# Redesigning a minibinder for a Streptomyces sigma-70 domain protein

The target is an RNA polymerase sigma-70 region 2 domain-containing protein from Streptomyces.

Target sequence: MELSLRPRIRAGDPQAFACLFEDHAHAVYGHAVQLTEDRSTAEDVVSLTFLEAWRLRELLPDAEVSDDAGDGLRAWLFGIATNVLRNTRRSARRHRAALGVAL

Starting binder sequence: MSEWFRTPPRRRRLGRFLASVAAEGDEDDRRAALRLIRAARGREESVRAVRDEYGGLAERFPAAFEDLLALFD

Predicted starting complex, target first:
């Protein structure tokens, strides 16, 4: 399963992607909790991370680039989660600014 | 893990839902899907209200929508 998972994810196989979520969502949640200290935000980050990972699926590193298949997948997802959190913070700031102007 | 991802069946259903929306959905579908996941997590709405509010998702993703509704129990 794991040896075939990367090519299937790159090809856009929804079942391979669901397996990616099932296997790694807990680790991504733990990573997000470390970064935000807010459980509700961390749960949102998990969902957003996997939606973004789908969009970025063709950028999934080859096994040679990552340390190994398991660690490489989590490292890739953690990088996406960090970017998602940064974007969430930036979007929240712009949203509050826009609401302030509209009021 | 939080109570939302506690059991493998919940992770599988949520994973299939996200995969379907990611593969076939536009940005409006993705935003609706996130709101629906938050509603399911918080138990903020009844199944009836969810079907009324998220009818577009139910229409475009009928199997995935039913998978996620199973988490509202």
């Amino acid at each position: 399963m794991e040896l075939s998972l990367r090519p299937r994810i790159r090809a856009g196989d929804p079942q391979a992607f669901a397996c990616l979520f099932e296997d790694h969502a807990h680790a991504v949640y733990g990573h997000a909790v470390q970064l935000t200290e807010d459980r509700s935000t961390a749960e949102d980050v998990v969902s957003l991370t996997f939606l973004e990972a789908w969009r970025l699926r063709e950028l999934l590193p080859d096994a040679e680039v990552s340390d190994d298949a398991g660690d490489g997948l989590r490292a890739w997802l953690f990088g996406i989660a960090t970017n998602v959190l940064r974007n969430t913070r930036r979007s929240a700031r712009r949203h509050r600014a826009a609401l302030g102007v509209a009021l | 893990m939080s109570e939302w991802f506690r059991t493998p069946p919940r992770r599988r259903r949520l994973g299939r839902f996200l995969a379907s929306v990611a593969a076939e959905g536009d940005e409006d579908d993705r935003r609706a899907a996130l709101r629906l996941i938050r509603a399911a997590r918080g138990r903020e709405e009844s199944v009836r209200a969810v079907r009324d509010e998220y009818g577009g998702l139910a229409e475009r993703f009928p199997a995935a929508f039913e998978d996620l509704l199973a988490l509202f129990d």

All structures and outcomes here are computed predictions, untested by experiment.

## L18H, A19I, A22F and A23Y

On the binder's first helix, L18 rests against target F21 and L51, A19 against target P14 and F17, and A22 and A23 against target W54. Where does a variant with L18H, A19I, A22F and A23Y land relative to the starting design? Far below it in predicted binding.

It has no reliable bound structure. Enlarging three alanines may crowd the interface while histidine puts polarity into a greasy site, but these effects cannot be separated.

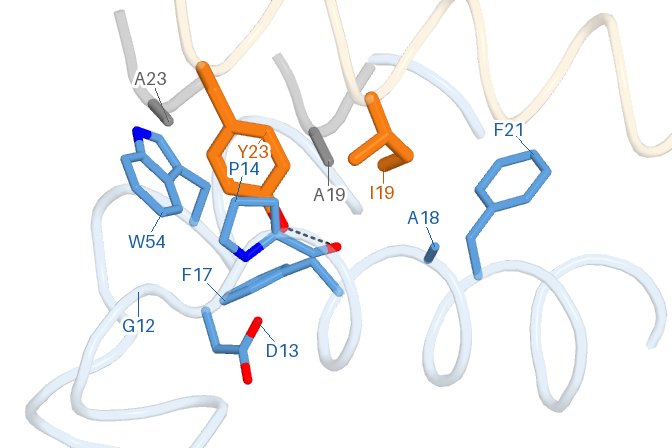
A19I and A23Y, with old side chains in gray, new ones in orange, and target residues including P14, F17 and W54 in blue. Here and below, any dashes link polar atoms that lie close in one sampled model; the description keeps to bonds found in a majority of the models.

## A19V, I37F and R38Q

Binder A19 touches target P14 and F17. On helix 2, I37 grazes target S47, and R38 forms a salt bridge with target D44. Is the binder improved by A19V, I37F and R38Q? It appears not; predicted binding worsens sharply.

The binder's placement becomes uncertain. Glutamine lacks the charge to pair with D44, and phenylalanine may be too bulky beside S47.

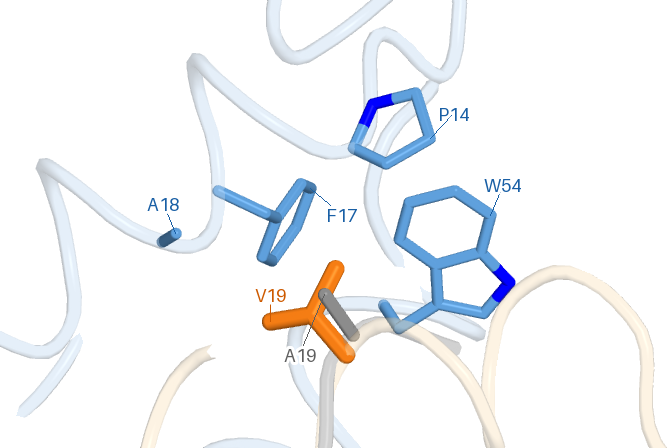
A19V beside target P14, F17, A18 and W54.

## V47E

Binder V47, on helix 3, makes no lasting contact with the target. Does V47E leave affinity unchanged? No, predicted affinity actually increases, and this variant becomes the parent sequence for further replacements.

The glutamate does not engage the target either, so contacts do not explain the gain.

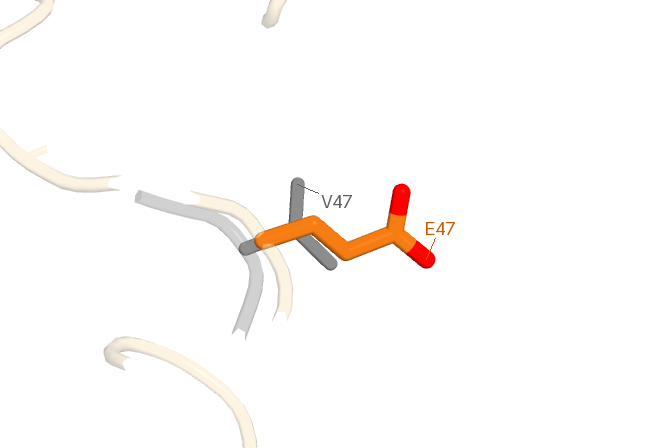
V47E, with no target residue near enough to show.

## E24D

Binder E24 sits on helix 1 without a steady partner on the target. Would binding suffer with E24D? No, it is predicted to hold about steady, and the parent sequence keeps E24.

Aspartate finds no partner either. Shortening this side chain while keeping its charge probably matters little.

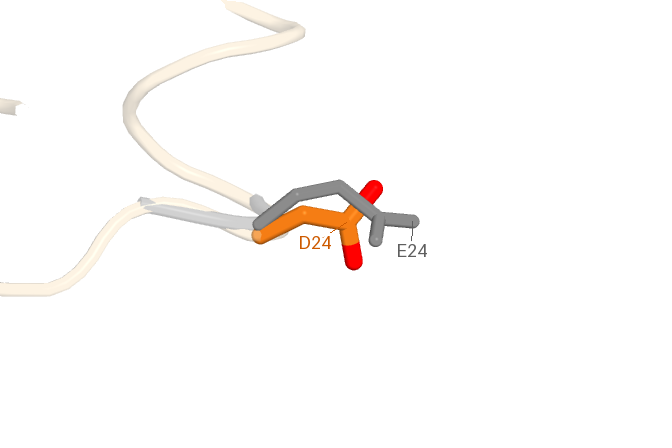
E24D, with no target residue in close range.

## S46T

Binder S46 lies in a loop and has no consistent target contact. Does binding go down after S46T? Yes, predicted binding falls steeply, so serine stays.

Threonine also stays off the target, yet contacts shift elsewhere: binder E27 loses its salt bridge to target R55, binder R30 moves away from R55, and binder R41 stops packing against target E43. The branched side chain might alter the loop and reposition helix 2, though the cause is unclear.

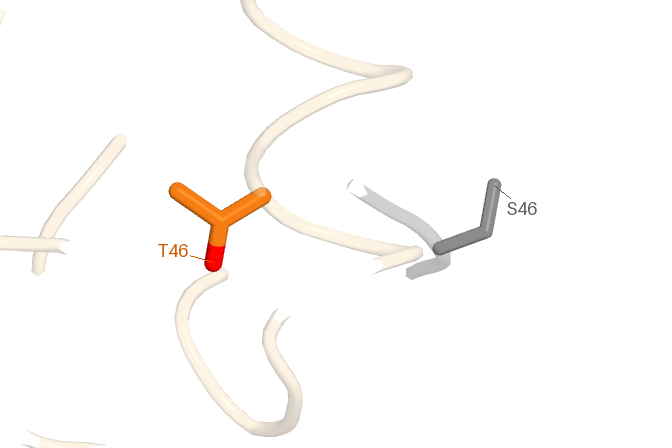
S46T, with the old binder overlaid on the new pose and no target residue nearby.

## D52E

Binder D52, on helix 3, has no regular contact with the target. Where does the D52E variant land relative to the parent sequence? About on par in predicted binding, and it is not carried forward.

Glutamate adds no contact, and either acid seems to serve here.

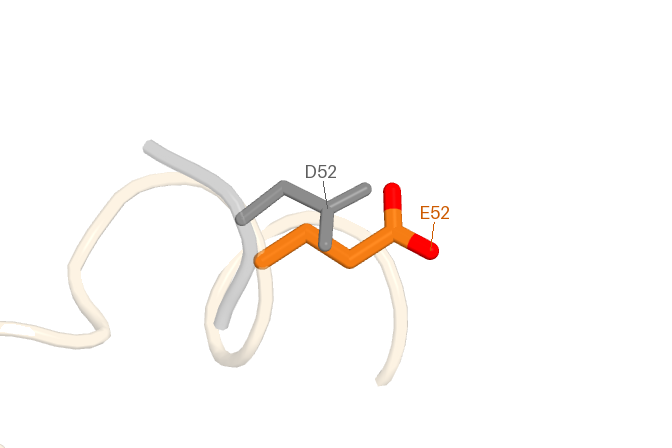
D52E, too far from the target for any of its residues to appear.

## F5R, L14Q and E27A

In the parent sequence, F5 in the N-terminal loop lies against target A25 and Y29, L14 on helix 1 meets target F21, and E27 on helix 2 pairs with target R55. Do F5R, L14Q and E27A improve the binder? It appears not; modelled binding is much worse.

Binder R5 and A27 have no steady contacts, while Q14 still meets F21. Binder R11 lets go of target E22, and binder L34 picks up target S47. Polar side chains probably suit this aromatic surface poorly, and the lost salt bridge may add to the cost.

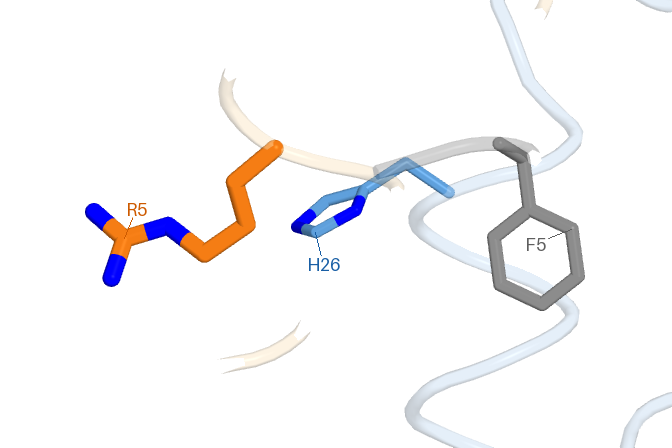
F5R near target H26, with the old binder overlaid on the new pose.

## L18I

Binder L18 nestles among target F21, S47 and L51. Does L18I leave affinity intact? Yes, predicted affinity is about the same, and the parent sequence is unchanged.

Isoleucine keeps the same partners, and binder R30 gains a hydrogen bond to the backbone of target L51. The site apparently accepts either shape of a medium-sized hydrophobic side chain.

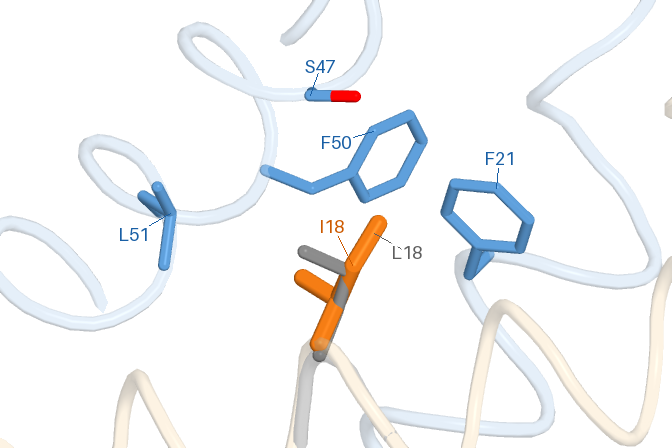
L18I among target F21, S47, F50 and L51.

## R12K, G15L and A23M

Along helix 1, binder R12 forms a salt bridge with target E22, G15 brushes target A18 and F21, and A23 touches target W54. Would binding suffer with R12K, G15L and A23M? Yes, it is predicted to suffer badly.

No dependable binding pose emerges. Lysine preserves the charge, so the likelier trouble is added bulk at positions 15 and 23, where the helix runs close to the target.

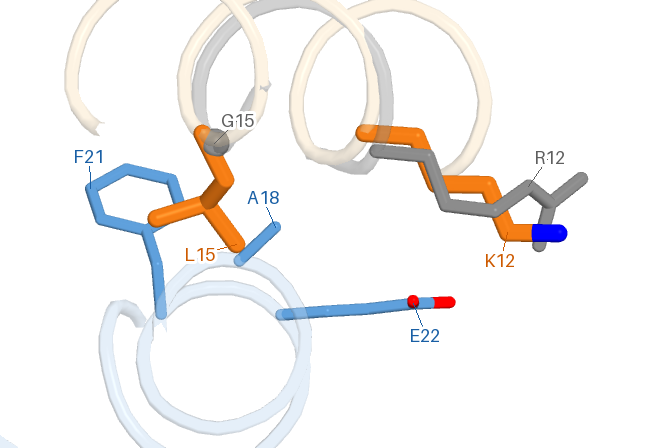
G15L and R12K near target A18, F21 and E22, with the variant overlaid on the parent's pose.

## L14E, I37A, R38V and E66D

Binder L14 contacts target F21, I37 skims target S47, and R38 pairs with target D44, while E66 on helix 4 has no steady partner. Does binding drop after L14E, I37A, R38V and E66D? Yes, the predicted drop is large.

The complex can no longer be modelled with confidence. Placing a charge against F21 and removing the one that complements D44 could both contribute.

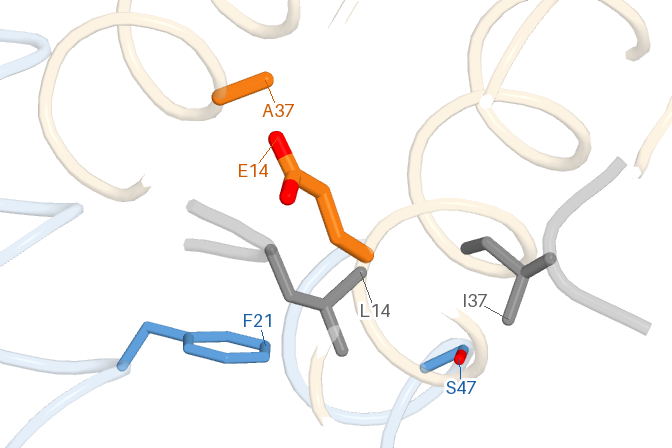
L14E and I37A with target F21 and S47.

## R11D, G15A and L18I

Binder R11 leans on target E22 and hydrogen-bonds to its backbone. Binder G15 lightly touches target A18 and F21, and binder L18 meets target F21, S47 and L51. Where does the variant with R11D, G15A and L18I land? Far below the parent sequence in predicted binding.

Its bound position is uncertain. Since L18I alone is tolerated, suspicion falls on the other replacements, particularly R11D, which may repel the acidic E22.

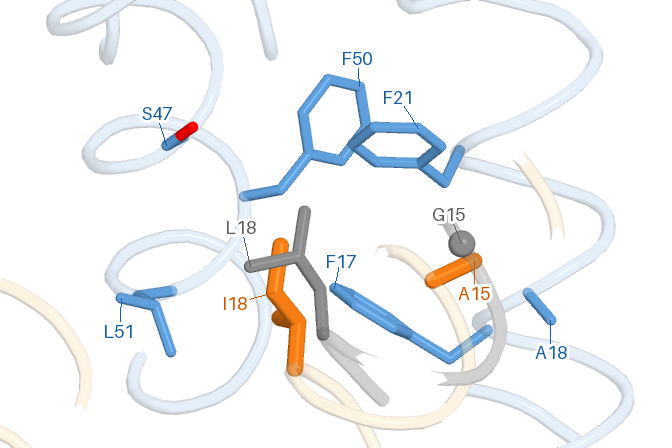
L18I and G15A facing target residues including A18, F21, S47 and L51.

## S2D, F5W, R12V and G15A

Binder S2 just reaches target E43, F5 rests on target A25 and Y29, R12 pairs with target E22, and G15 grazes target A18 and F21. Is the binder improved by S2D, F5W, R12V and G15A? It appears not; predicted binding worsens.

Binder D2 brushes target Y29, W5 spreads over target A25, H26, Y29 and V46, and A15 settles against target A18 and F21. However, V12 hardly reaches E22, binder R11 trades its hydrogen bond for contact with F21, and binder A19 loses target F17. The added packing probably fails to repay the lost polar interactions at E22.

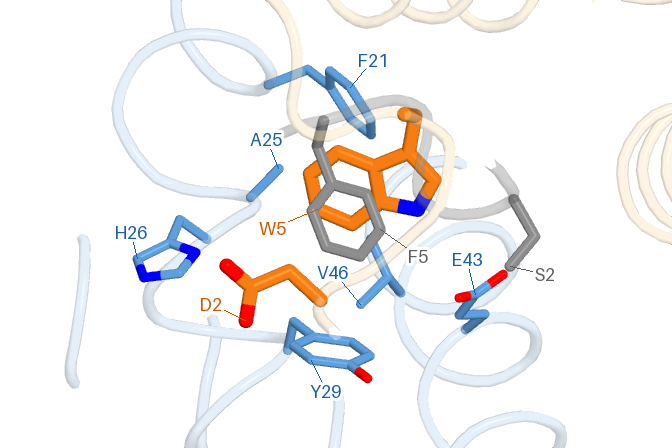
F5W and S2D with target residues including A25, H26, Y29 and V46.

## D29E, A40V and G42D

Binder D29, A40 and G42 all belong to helix 2, and none holds a target contact. Do D29E, A40V and G42D leave affinity where it is? No, predicted affinity rises, and all three join V47E in the parent sequence.

The new residues also stay off the target, although binder R11 gains packing against target F21. An effect on the binder's own fold is possible, but the contacts single out no replacement.

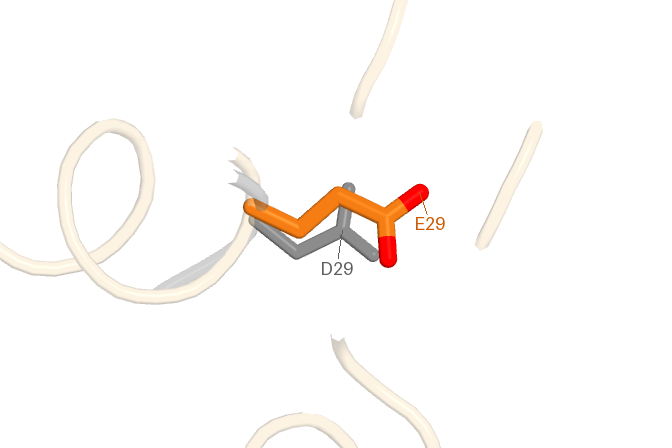
D29E, with no target residue close enough to draw.

## M1Y, E3I and P8R

In the binder's N-terminal loop, M1 now touches target R39, and E3 touches target H26 and Y29. P8, on helix 1, skims target E22. Would binding suffer with M1Y, E3I and P8R? Yes, it is expected to weaken.

Binder Y1 only grazes target R39, and I3 only grazes target E43. Binder R8 forms salt bridges with target E22 and D23, and binder S2 and F5 gain contacts, while R11 loses target F21. The rearranged loop may cost more than the new salt bridges provide, but the contacts give no clear explanation.

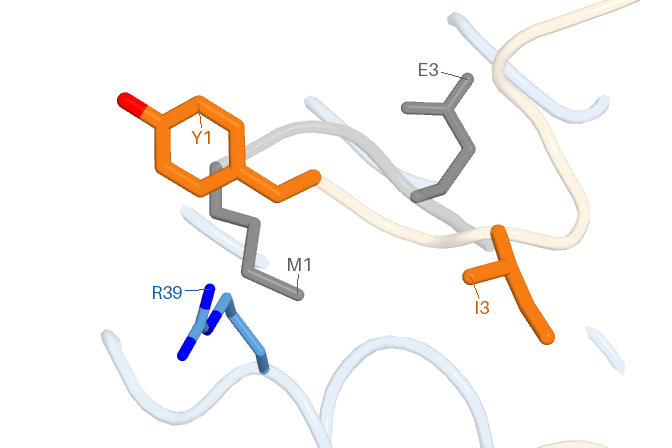
E3I and M1Y with target R39, the old binder overlaid on the new pose.

## W4M, F5L, L18I and A19T

Binder W4 lies against target E43, and F5 against target A25 and V46. On helix 1, L18 meets target F21, S47 and L51, and A19 meets target P14 and F17. Does binding go down after W4M, F5L, L18I and A19T? No, predicted binding goes up instead, and all four enter the parent sequence.

M4 only brushes E43, L5 fits against target F21, A25 and Y29, and I18 and T19 keep their predecessors' partners. Binder S2 gains target Y29 and binder A22 gains target L51, while binder E3 leaves target H26 and Y29 and binder R11 leaves F21. Smaller side chains may seat the loop better, though no single replacement can take the credit.

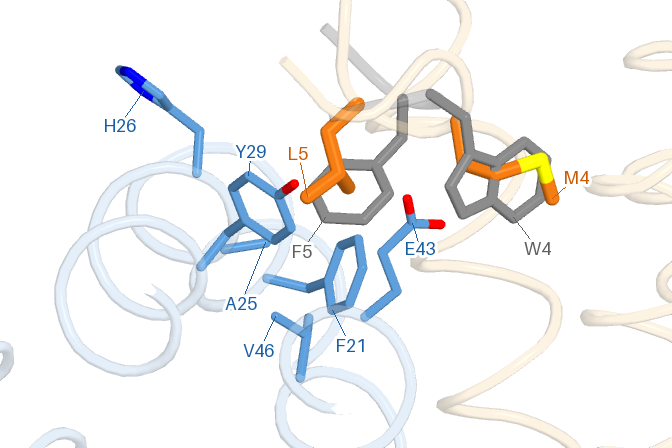
F5L and W4M beside target residues including F21, A25, Y29 and E43.

## L14W, I18H and A23F

Binder L14 and I18 share target F21, with I18 also touching target S47 and L51, and binder A23 sits against target W54. Where does the variant with L14W, I18H and A23F land relative to the parent sequence? Far below it in predicted binding.

No trustworthy pose is found. As in the first variant, histidine at 18 accompanies an aromatic ring at 23, again suggesting misplaced polarity, crowding or both.

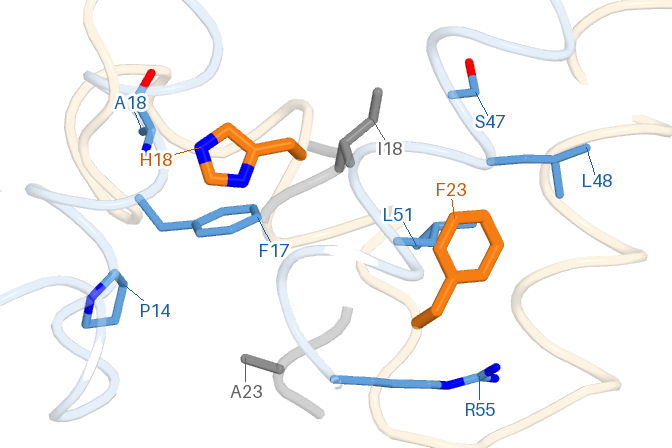
I18H and A23F near target residues including P14, F17, S47 and L51, with the variant overlaid on the parent's pose.

## What this target wants from a binder

The best design carries W4M, F5L, L18I, A19T, D29E, A40V, G42D and V47E. It is predicted to bind far better than the starting design, with a confidently modelled interface.

Final binder sequence: MSEMLRTPPRRRRLGRFITSVAAEGDEDERRAALRLIRAVRDREESERAVRDEYGGLAERFPAAFEDLLALFD

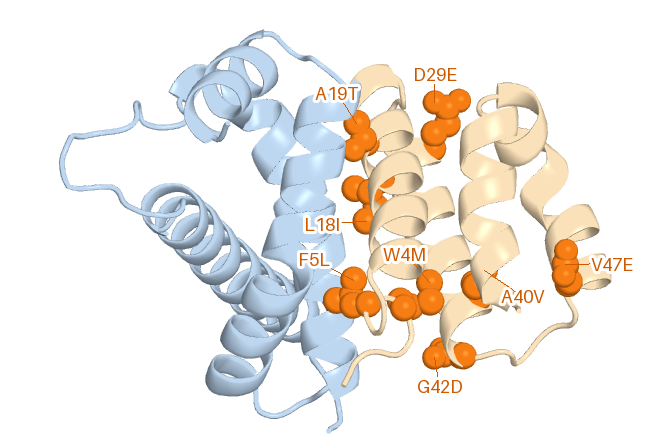
The final complex, with the target in pale blue, the binder in pale orange, and side chains that differ from the start as orange spheres.

The predictions favor medium-sized hydrophobic side chains around target F21, supplied by binder L5, L14 and either leucine or isoleucine at 18. Binder L34 extends this packing to target L48. Small residues are favored where helix 1 approaches the target: glycine at 15, alanine or threonine at 19, and alanines at 22 and 23 against target W54.

They also favor arginines facing the target's acids, with binder R11 and R12 at target E22, and binder R38 and R41 around target E43 and D44.

Variants that remove these charges, make position 14 or 18 polar, or add bulk at 15, 22 or 23 all fare poorly, so such changes look best avoided, although each comes bundled with others. Positions outside the interface deserve attention too: V47E alone improves predicted binding, while the seemingly mild S46T greatly weakens it.